Student: One site on our target, a DUF4440 domain-containing protein from Sphingobacteriaceae, has an arginine standing out beside a stretch of hydrophobic strand residues. How does a nanobody meet that surface?

The target sequence is: MLSFCYSLGNAKIRQETVSDQRDEILSLSEKKWKWMMDRQIDSLHVLFDENIVSRQPEIRMDKAGQLDAIKNGNIRYKHINILETDIQIVDNISTLLTKVEFNFLGRKESEIKYVTEVYKKSSNDWKLILFQISPV

The starting nanobody is: QVQLQESGGGLVQPGGSLRLSCAASGSSFDIILVGWYRQAPGKQREPVAISLEYGTEGYAEPVKGRFTISRDNAQNKVYLQMNSLKPEDTAVYYCWLISDDGDDFSWGQGTQVTVSS

A model of the two together, with the target as the first chain:
């Protein structure tokens, strides 16, 4: 995305509307990570669409599976650091791609991965409909 | 690496139709998201359409009801059917995708669409 670089690095679309939606999505993503690190299942349950697809490198989970993995501690984040951000908004669908450095609980080395988050606006609320973590 | 090549652009009269194609090639991969954007001369690039796996679609307001995005996962192709074309649709059209390989957005080279009398 060339002058598209209305994302935190670079991009632009219908400036007023896209800027407001972009800020809303970035804020929501930051909340999602905090809720995941703090294992706040009720908040994540509200954020996740009923038909969310979660893709962890080799494992695909539905809503219940993703929530259970967080609830049970199978996925524990100590810290995350967002290195790069790109966002595309089309209609009521927002796609956020980030390059993220992960520090996992109980491990010394960080890992860098791409994270794709797709949000769809229903009524007045954005719901997460896709959550993918991929290797670099 | 997934590589993209758009085709199907050209010159068309107002009210006409074009079908753009985007061929995706590379190592084994699943396409997670696909979309189209366009850039007219002297203007900023703008989104046109998006399609997710499992059938969710979105369209920019100026093209709703006139454009249809579709995909053929067996052939790794993405299409944009453009009907009732208007001069303001004149632009270079680019496809893009995100695959399950975790790359940044993959981008095509673009195809020119010109709508003129």
């Amino acid at each position: 995305m060339l002058s598209f670089c209305y994302s935190l690095g670079n991009a632009k679309i219908r400036q007023e509307t896209v800027s407001d939606q972009r800020d809303e999505i970035l804020s929501l993503s930051e909340k999602k990570w905090k809720w995941m690190m703090d294992r706040q299942i009720d908040s994540l349950h509200v954020l996740f669409d009923e038909n969310i697809v979660s893709r962890q490198p080799e494992i695909r989970m539905d809503k219940a599976g993703q929530l259970d993995a967080i609830k049970n501690g199978n996925i524990r984040y100590k810290h995350i650091n967002i290195l790069e951000t790109d966002i595309q908004i089309v209609d009521n669908i927002s796609t956020l791609l980030t390059k993220v450095e992960f520090n996992f609980l109980g491990r010394k080395e960080s890992e860098i991965k791409y994270v794709t988050e797709v949000y769809k606006k229903s009524s007045n609320d954005w719901k997460l409909i896709l959550f993918q973590i991929s290797p670099v | 690496q997934v590589q993209l090549q758009e085709s199907g652009g050209g010159l068309v009269q107002p009210g006409g139709s074009l079908r753009l194609s985007c061929a995706a090639s590379g190592s084994s991969f699943d396409i997670i998201l696909v979309g189209w954007y366009r850039q007219a001369p002297g203007k900023q690039r703008e989104p046109v359409a998006i399609s997710l796996e499992y059938g969710t679609e979105g369209y920019a307001e100026p093209v709703k009801g006139r454009f249809t995005i579709s995909r053929d996962n067996a052939q790794n192709k993405v299409y944009l059917q453009m009907n009732s074309l208007k001069p303001e649709d004149t632009a270079v059209y680019y496809c893009w995708l995100i695959s399950d390989d975790g790359d940044d957005f993959s981008w095509g080279q673009g195809t020119q669409v010109t709508v003129s009398s």

Tutor: Every structure and binding outcome here comes from prediction, with nothing measured. Numbering runs sequentially along each chain, without an antibody scheme. That arginine is target R55, which starts in salt bridges with binder D30, E53 and D100. Binder I32 and L33 in CDR1, with I50 and L52 in CDR2, cover a largely nonpolar patch including target V90, I93, V118, I129 and L130. Binder K64 pairs with target D91, while CDR3 reaches target L97 and Q132. Each variant mutates the binder and is compared with the incumbent, the best design so far.

Student: What does L33->K do in CDR1?

Tutor: Predicted affinity falls sharply. The leucine rests against target T95 and V118, whereas the lysine variant cannot be placed reliably. Burying a charge there is probably costly.

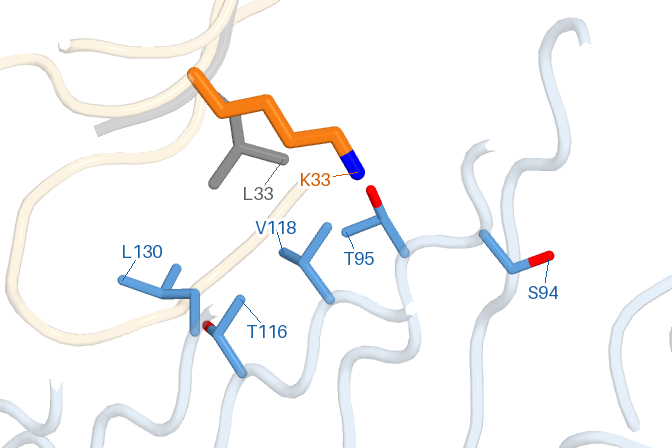
L33->K overlaid on the earlier pose near target T95 and V118, with the old side chain gray, the new one orange and target residues blue. These views use one predicted model apiece and draw its polar contacts as dashes; the discussion ignores those that don't recur across predictions.

Student: And I50->W in CDR2?

Tutor: That is a far poorer predicted binder. Isoleucine fits against target V90 and I93; with tryptophan, no dependable arrangement emerges. Both are hydrophobic, so the ring's bulk is the likely problem.

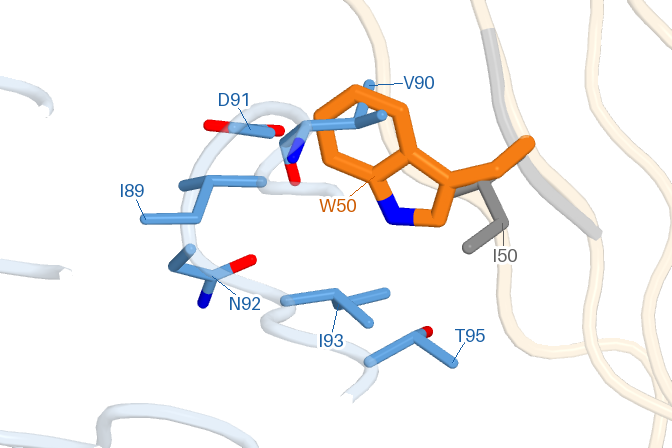
I50->W overlaid on the earlier pose, beside target V90, D91 and I93.

Student: How about D104->R in CDR3?

Tutor: Predicted affinity rises greatly, and this becomes the incumbent. Aspartate only grazes target L97 and Y114. Arginine lies against both and hydrogen-bonds to the backbone of target V115, suggesting that its length and hydrogen-bond donors suit this strand surface. Binder I98 also gains contact with target T116. The improvement comes although binder D30, T56 and F105 lose their respective contacts with target R55, K120 and D86.

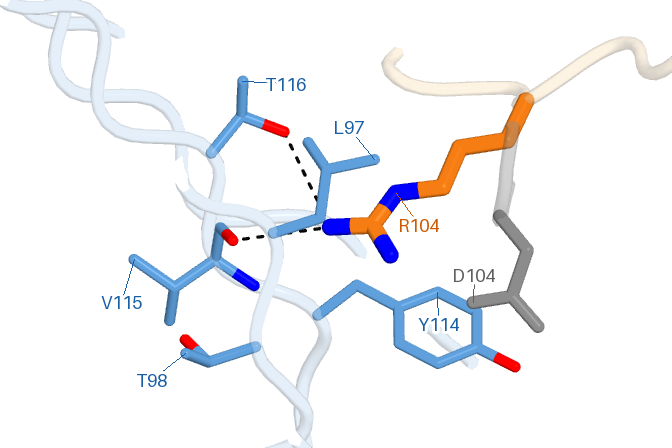
D104->R near target L97, Y114 and V115, with the old binder overlaid on the new pose.

Student: With R104 carried forward, what happens with Y54->H in CDR2?

Tutor: Predicted affinity is about level, so Y54 stays. Tyrosine contacts target V53 and hydrogen-bonds to target R60. Histidine keeps a bond to R60 but gives up the V53 packing, which therefore seems dispensable.

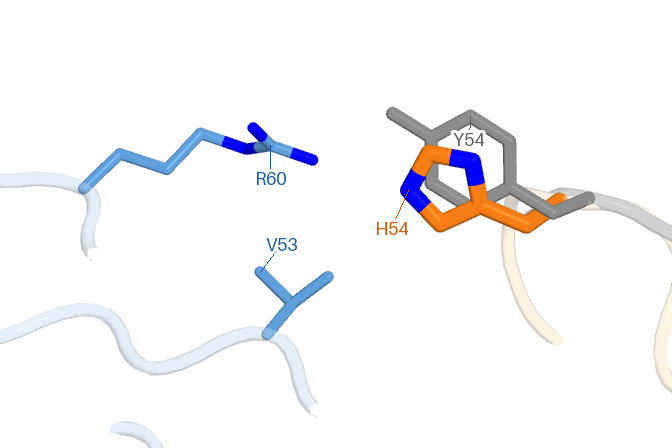
Y54->H beside target V53 and R60.

Student: What about S99->F in CDR3?

Tutor: It is a poorer predicted binder. Either side chain merely brushes target Q132, so the large ring adds no real packing. Elsewhere, binder L33 loses its contact with target V118, hinting that accommodating phenylalanine disturbs the fit.

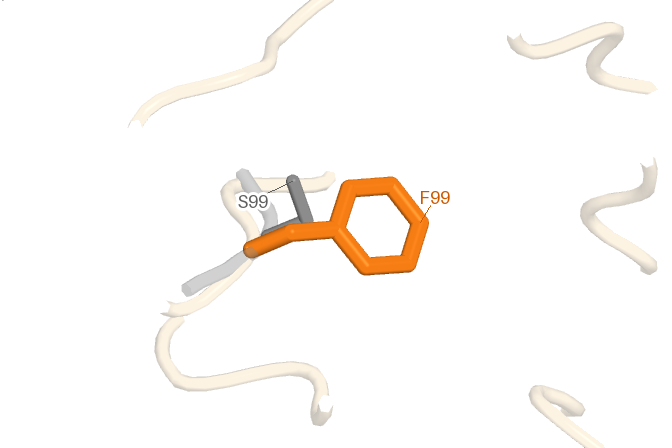
S99->F, with no target residue close enough to be drawn.

Student: Back in CDR1, how does L33->V fare?

Tutor: There is little change in predicted affinity, and the incumbent stands. Leucine nestles against target V118, while the shorter valine scarcely reaches it or target T95. Binder R104 also loses its bond to the target V115 backbone. A smaller nonpolar residue appears tolerable here despite the looser contact.

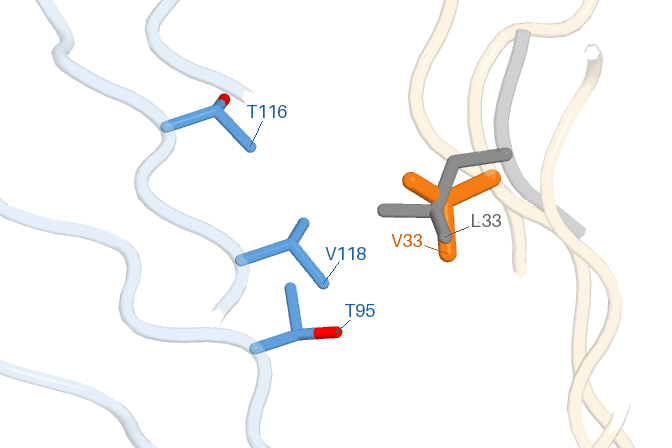
L33->V next to target T95, T116 and V118.

Student: What does G58->M do in CDR2?

Tutor: Predicted affinity falls steeply. Glycine lies in faint contact with target V90, D91 and I93, and with methionine the binder has no trustworthy placement. There may be no room for a long side chain.

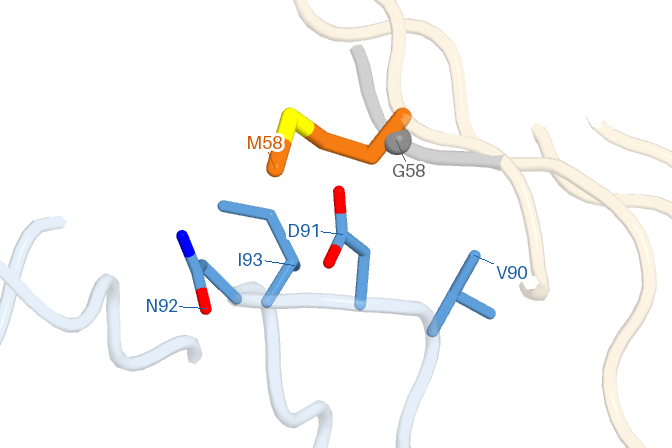
G58->M near target V90, D91, N92 and I93.

Student: And G58->P at the same position?

Tutor: This too is a much poorer predicted binder. Proline does settle against target V90 and I93, but binder L33, I50 and L52 lose their packing with target V118, I93 and I129, respectively. Together, these variants suggest that glycine's small size or backbone freedom lets its neighbours seat properly.

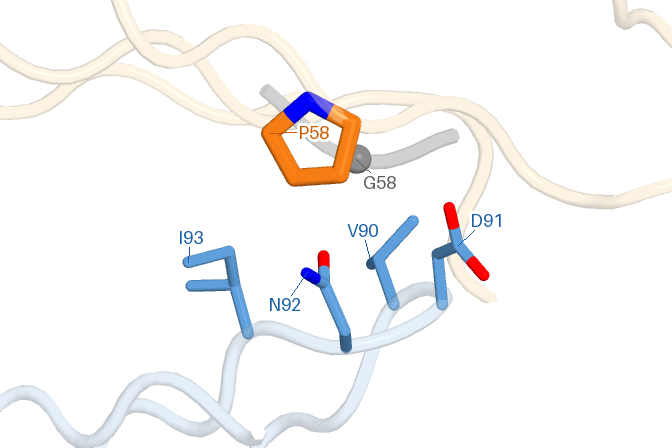
G58->P near target V90, D91, N92 and I93.

Student: What does L33->K give now that the binder carries R104?

Tutor: Again, predicted affinity falls a long way. Leucine's contact with target V118 gives way to a complex that cannot be modelled with confidence. Since valine is tolerated and lysine fares badly in both backgrounds, the position seems to need nonpolar character.

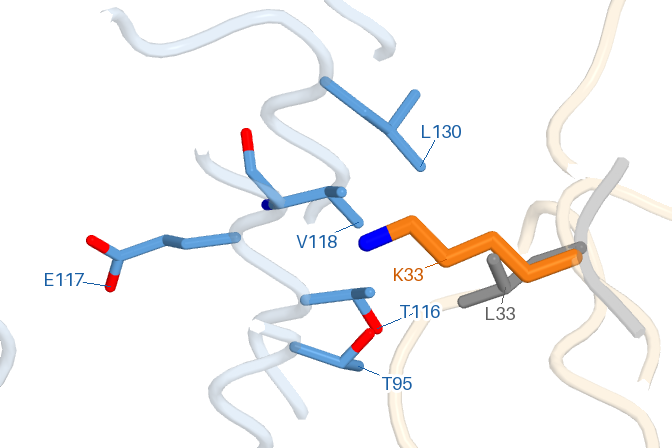
L33->K overlaid on the earlier pose, near target T95, V118 and L130.

Student: How does E53->Q in CDR2 compare?

Tutor: It makes a poorer predicted binder. Glutamate forms a salt bridge with target R55, which glutamine hardly contacts, and binder L33 comes away from target V118. The two side chains are similar in size, so the negative charge is probably what matters.

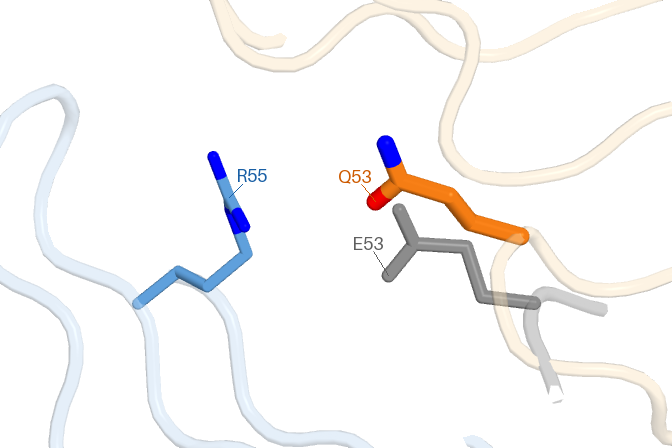
E53->Q beside target R55.

Student: Next door, what about L52->V?

Tutor: Predicted affinity rises, making this the incumbent. Leucine presses against target V118 and I129; valine only skims those residues and target I93 and L130. Meanwhile, binder T56 regains contact with target K120. The lighter local contact doesn't itself explain the gain, though a shorter side chain may let CDR2 settle more comfortably.

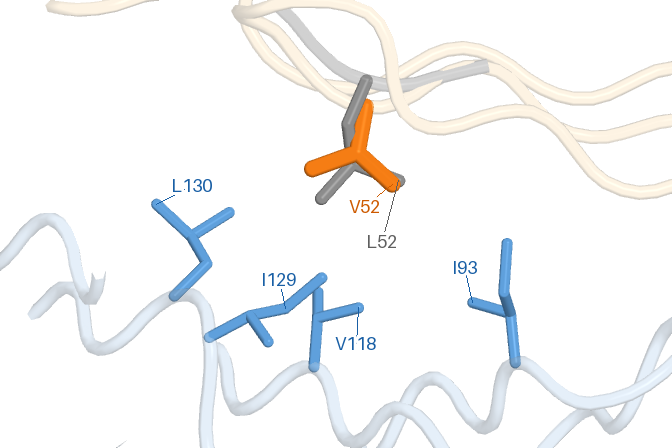
L52->V among target I93, V118, I129 and L130.

Student: With V52 and R104 in place, what does G102->Q do in CDR3?

Tutor: Predicted affinity falls. Glycine makes a backbone hydrogen bond with target S134, whereas glutamine only brushes target Q132 and S134, and the pose shifts. Binder V52, D100 and D103 gain contacts with target V118, R55 and Y114, respectively. However, binder I98 leaves target L97 and T116, and binder S99 loses its backbone bond to target Q132. Glycine plausibly permits a loop shape worth more than those gains.

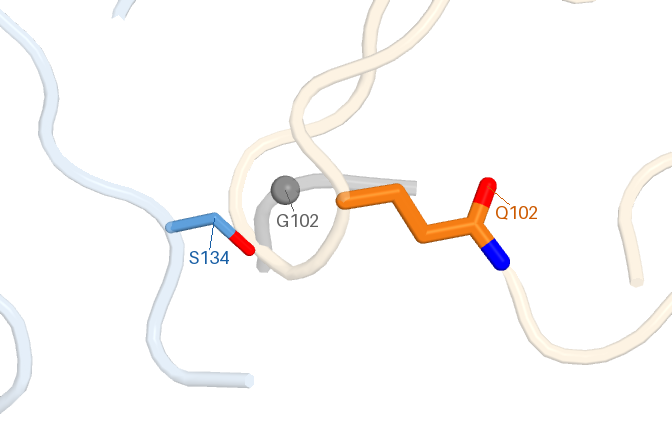
G102->Q near target S134, with the old binder overlaid on the new pose.

Student: Returning to CDR2, how does V52->H do?

Tutor: The result is a far poorer predicted binder. Histidine makes fuller contact with target V118 and I129 than valine does, while binder R104 loses its bond to the target V115 backbone. Leucine makes those same local contacts and also trails valine, so compactness appears useful. A polar ring among hydrophobic residues probably adds a further penalty.

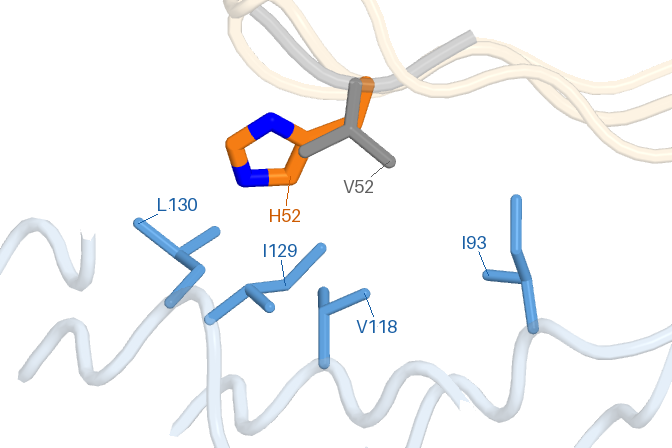
V52->H among target I93, V118, I129 and L130.

Student: What comes of R104->E in CDR3?

Tutor: Predicted affinity falls heavily. In the incumbent, arginine lies against target Y114 and hydrogen-bonds to the backbone of target T98 and V115. Glutamate keeps the Y114 contact but cannot donate hydrogen bonds to backbone carbonyls. Binder I98 also loses target L97, although binder V52 gains target V118. Both acidic residues do much worse than arginine here, which points to its donors or positive charge.

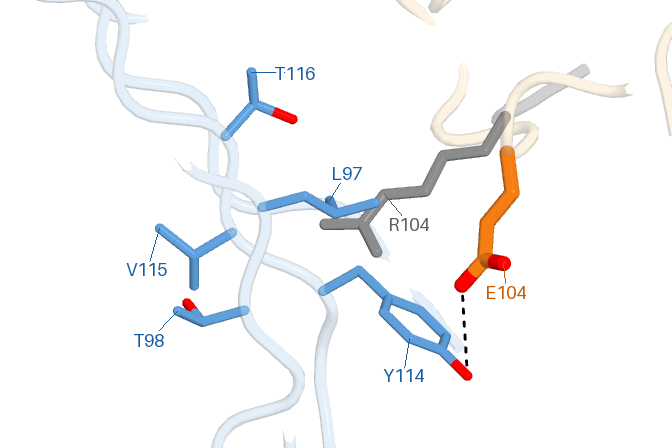
R104->E beside target T98, Y114 and V115.

Student: And Y59->V in CDR2?

Tutor: It is a comparable predicted binder, so the incumbent remains. Y59 has a backbone hydrogen bond with target D91, while valine sits only loosely by target V90 and D91. Binder D100 gains a backbone bond to target Q132, which may compensate.

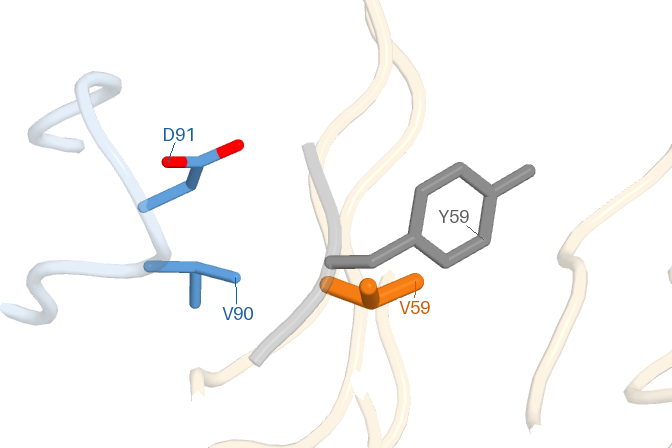
Y59->V next to target V90 and D91.

Student: In the same loop, what does E57->W do?

Tutor: Predicted affinity falls markedly. Neither residue does more than graze target I93, so local contacts don't explain it. Farther off, binder Y54 loses its packing and hydrogen bond with target R60, and binder I98 loses target L97, though binder R104 gains a bond to target T116. The bulky ring may unsettle the wider interface.

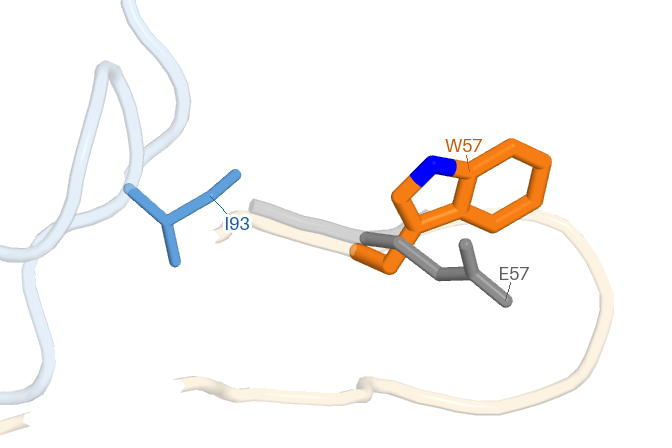
E57->W near target I93.

Student: How about D100->E in CDR3?

Tutor: Predicted affinity is essentially unchanged, and D100 is kept. Aspartate has only glancing contact with target R55, P57 and Q132. The longer glutamate forms a salt bridge with R55 and a backbone bond with Q132. Perhaps these add little because binder E53 already pairs with that arginine.

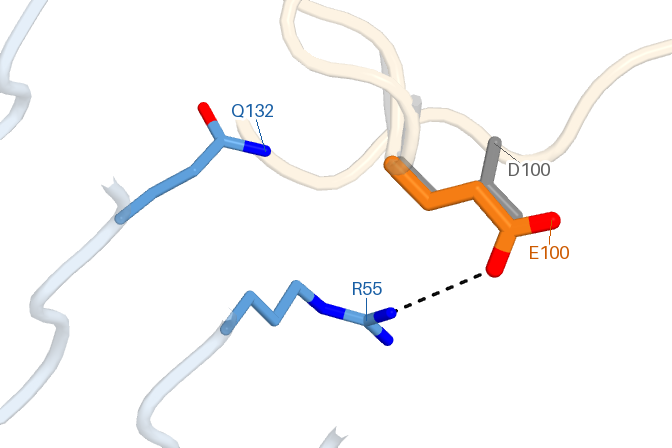
D100->E beside target R55 and Q132.

Student: Which design comes out best overall?

Tutor: The one carrying L52->V/D104->R. It is a far better predicted binder than the start, and its interface is modelled with confidence.

Its sequence is: QVQLQESGGGLVQPGGSLRLSCAASGSSFDIILVGWYRQAPGKQREPVAISVEYGTEGYAEPVKGRFTISRDNAQNKVYLQMNSLKPEDTAVYYCWLISDDGDRFSWGQGTQVTVSS

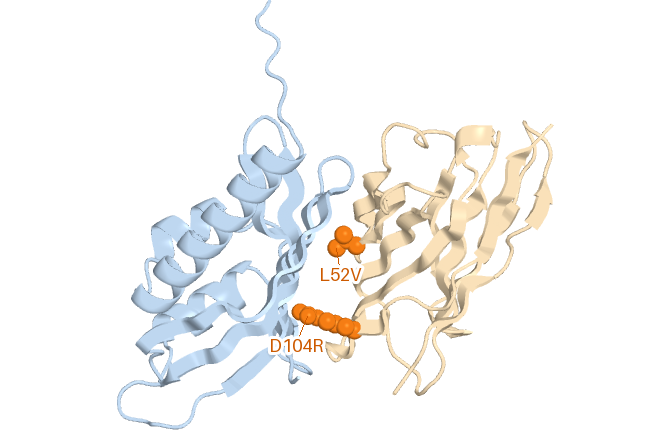
The final complex, with the target pale blue, the binder pale orange and the side chains from L52->V/D104->R as orange spheres.

Student: So what does this target want from a binder?

Tutor: The predictions favor arginine at binder position 104, lying along target Y114 and bonding to the backbone of target T98 and V115. They also favor an acidic residue at binder position 53, opposite target R55, though another salt bridge to that arginine brings no clear benefit.

Over the hydrophobic strands, they favor modest aliphatic side chains on the binder: leucine or valine at 33, isoleucine at 50 and valine at 52. Binder position 54 can be tyrosine or histidine, both bonding to target R60, and position 59 accepts tyrosine or valine. Binder I32, P47, T56, K64 and I98 also line the interface, but no variant tests them.

The predictions favor keeping binder G58 and G102, probably for close approach and loop shape. They argue against lysine at 33, histidine at 52, an acid at 104, and large aromatic rings at 50, 57 or 99. On this surface, they favor side chains that fit while leaving their neighbours' contacts intact.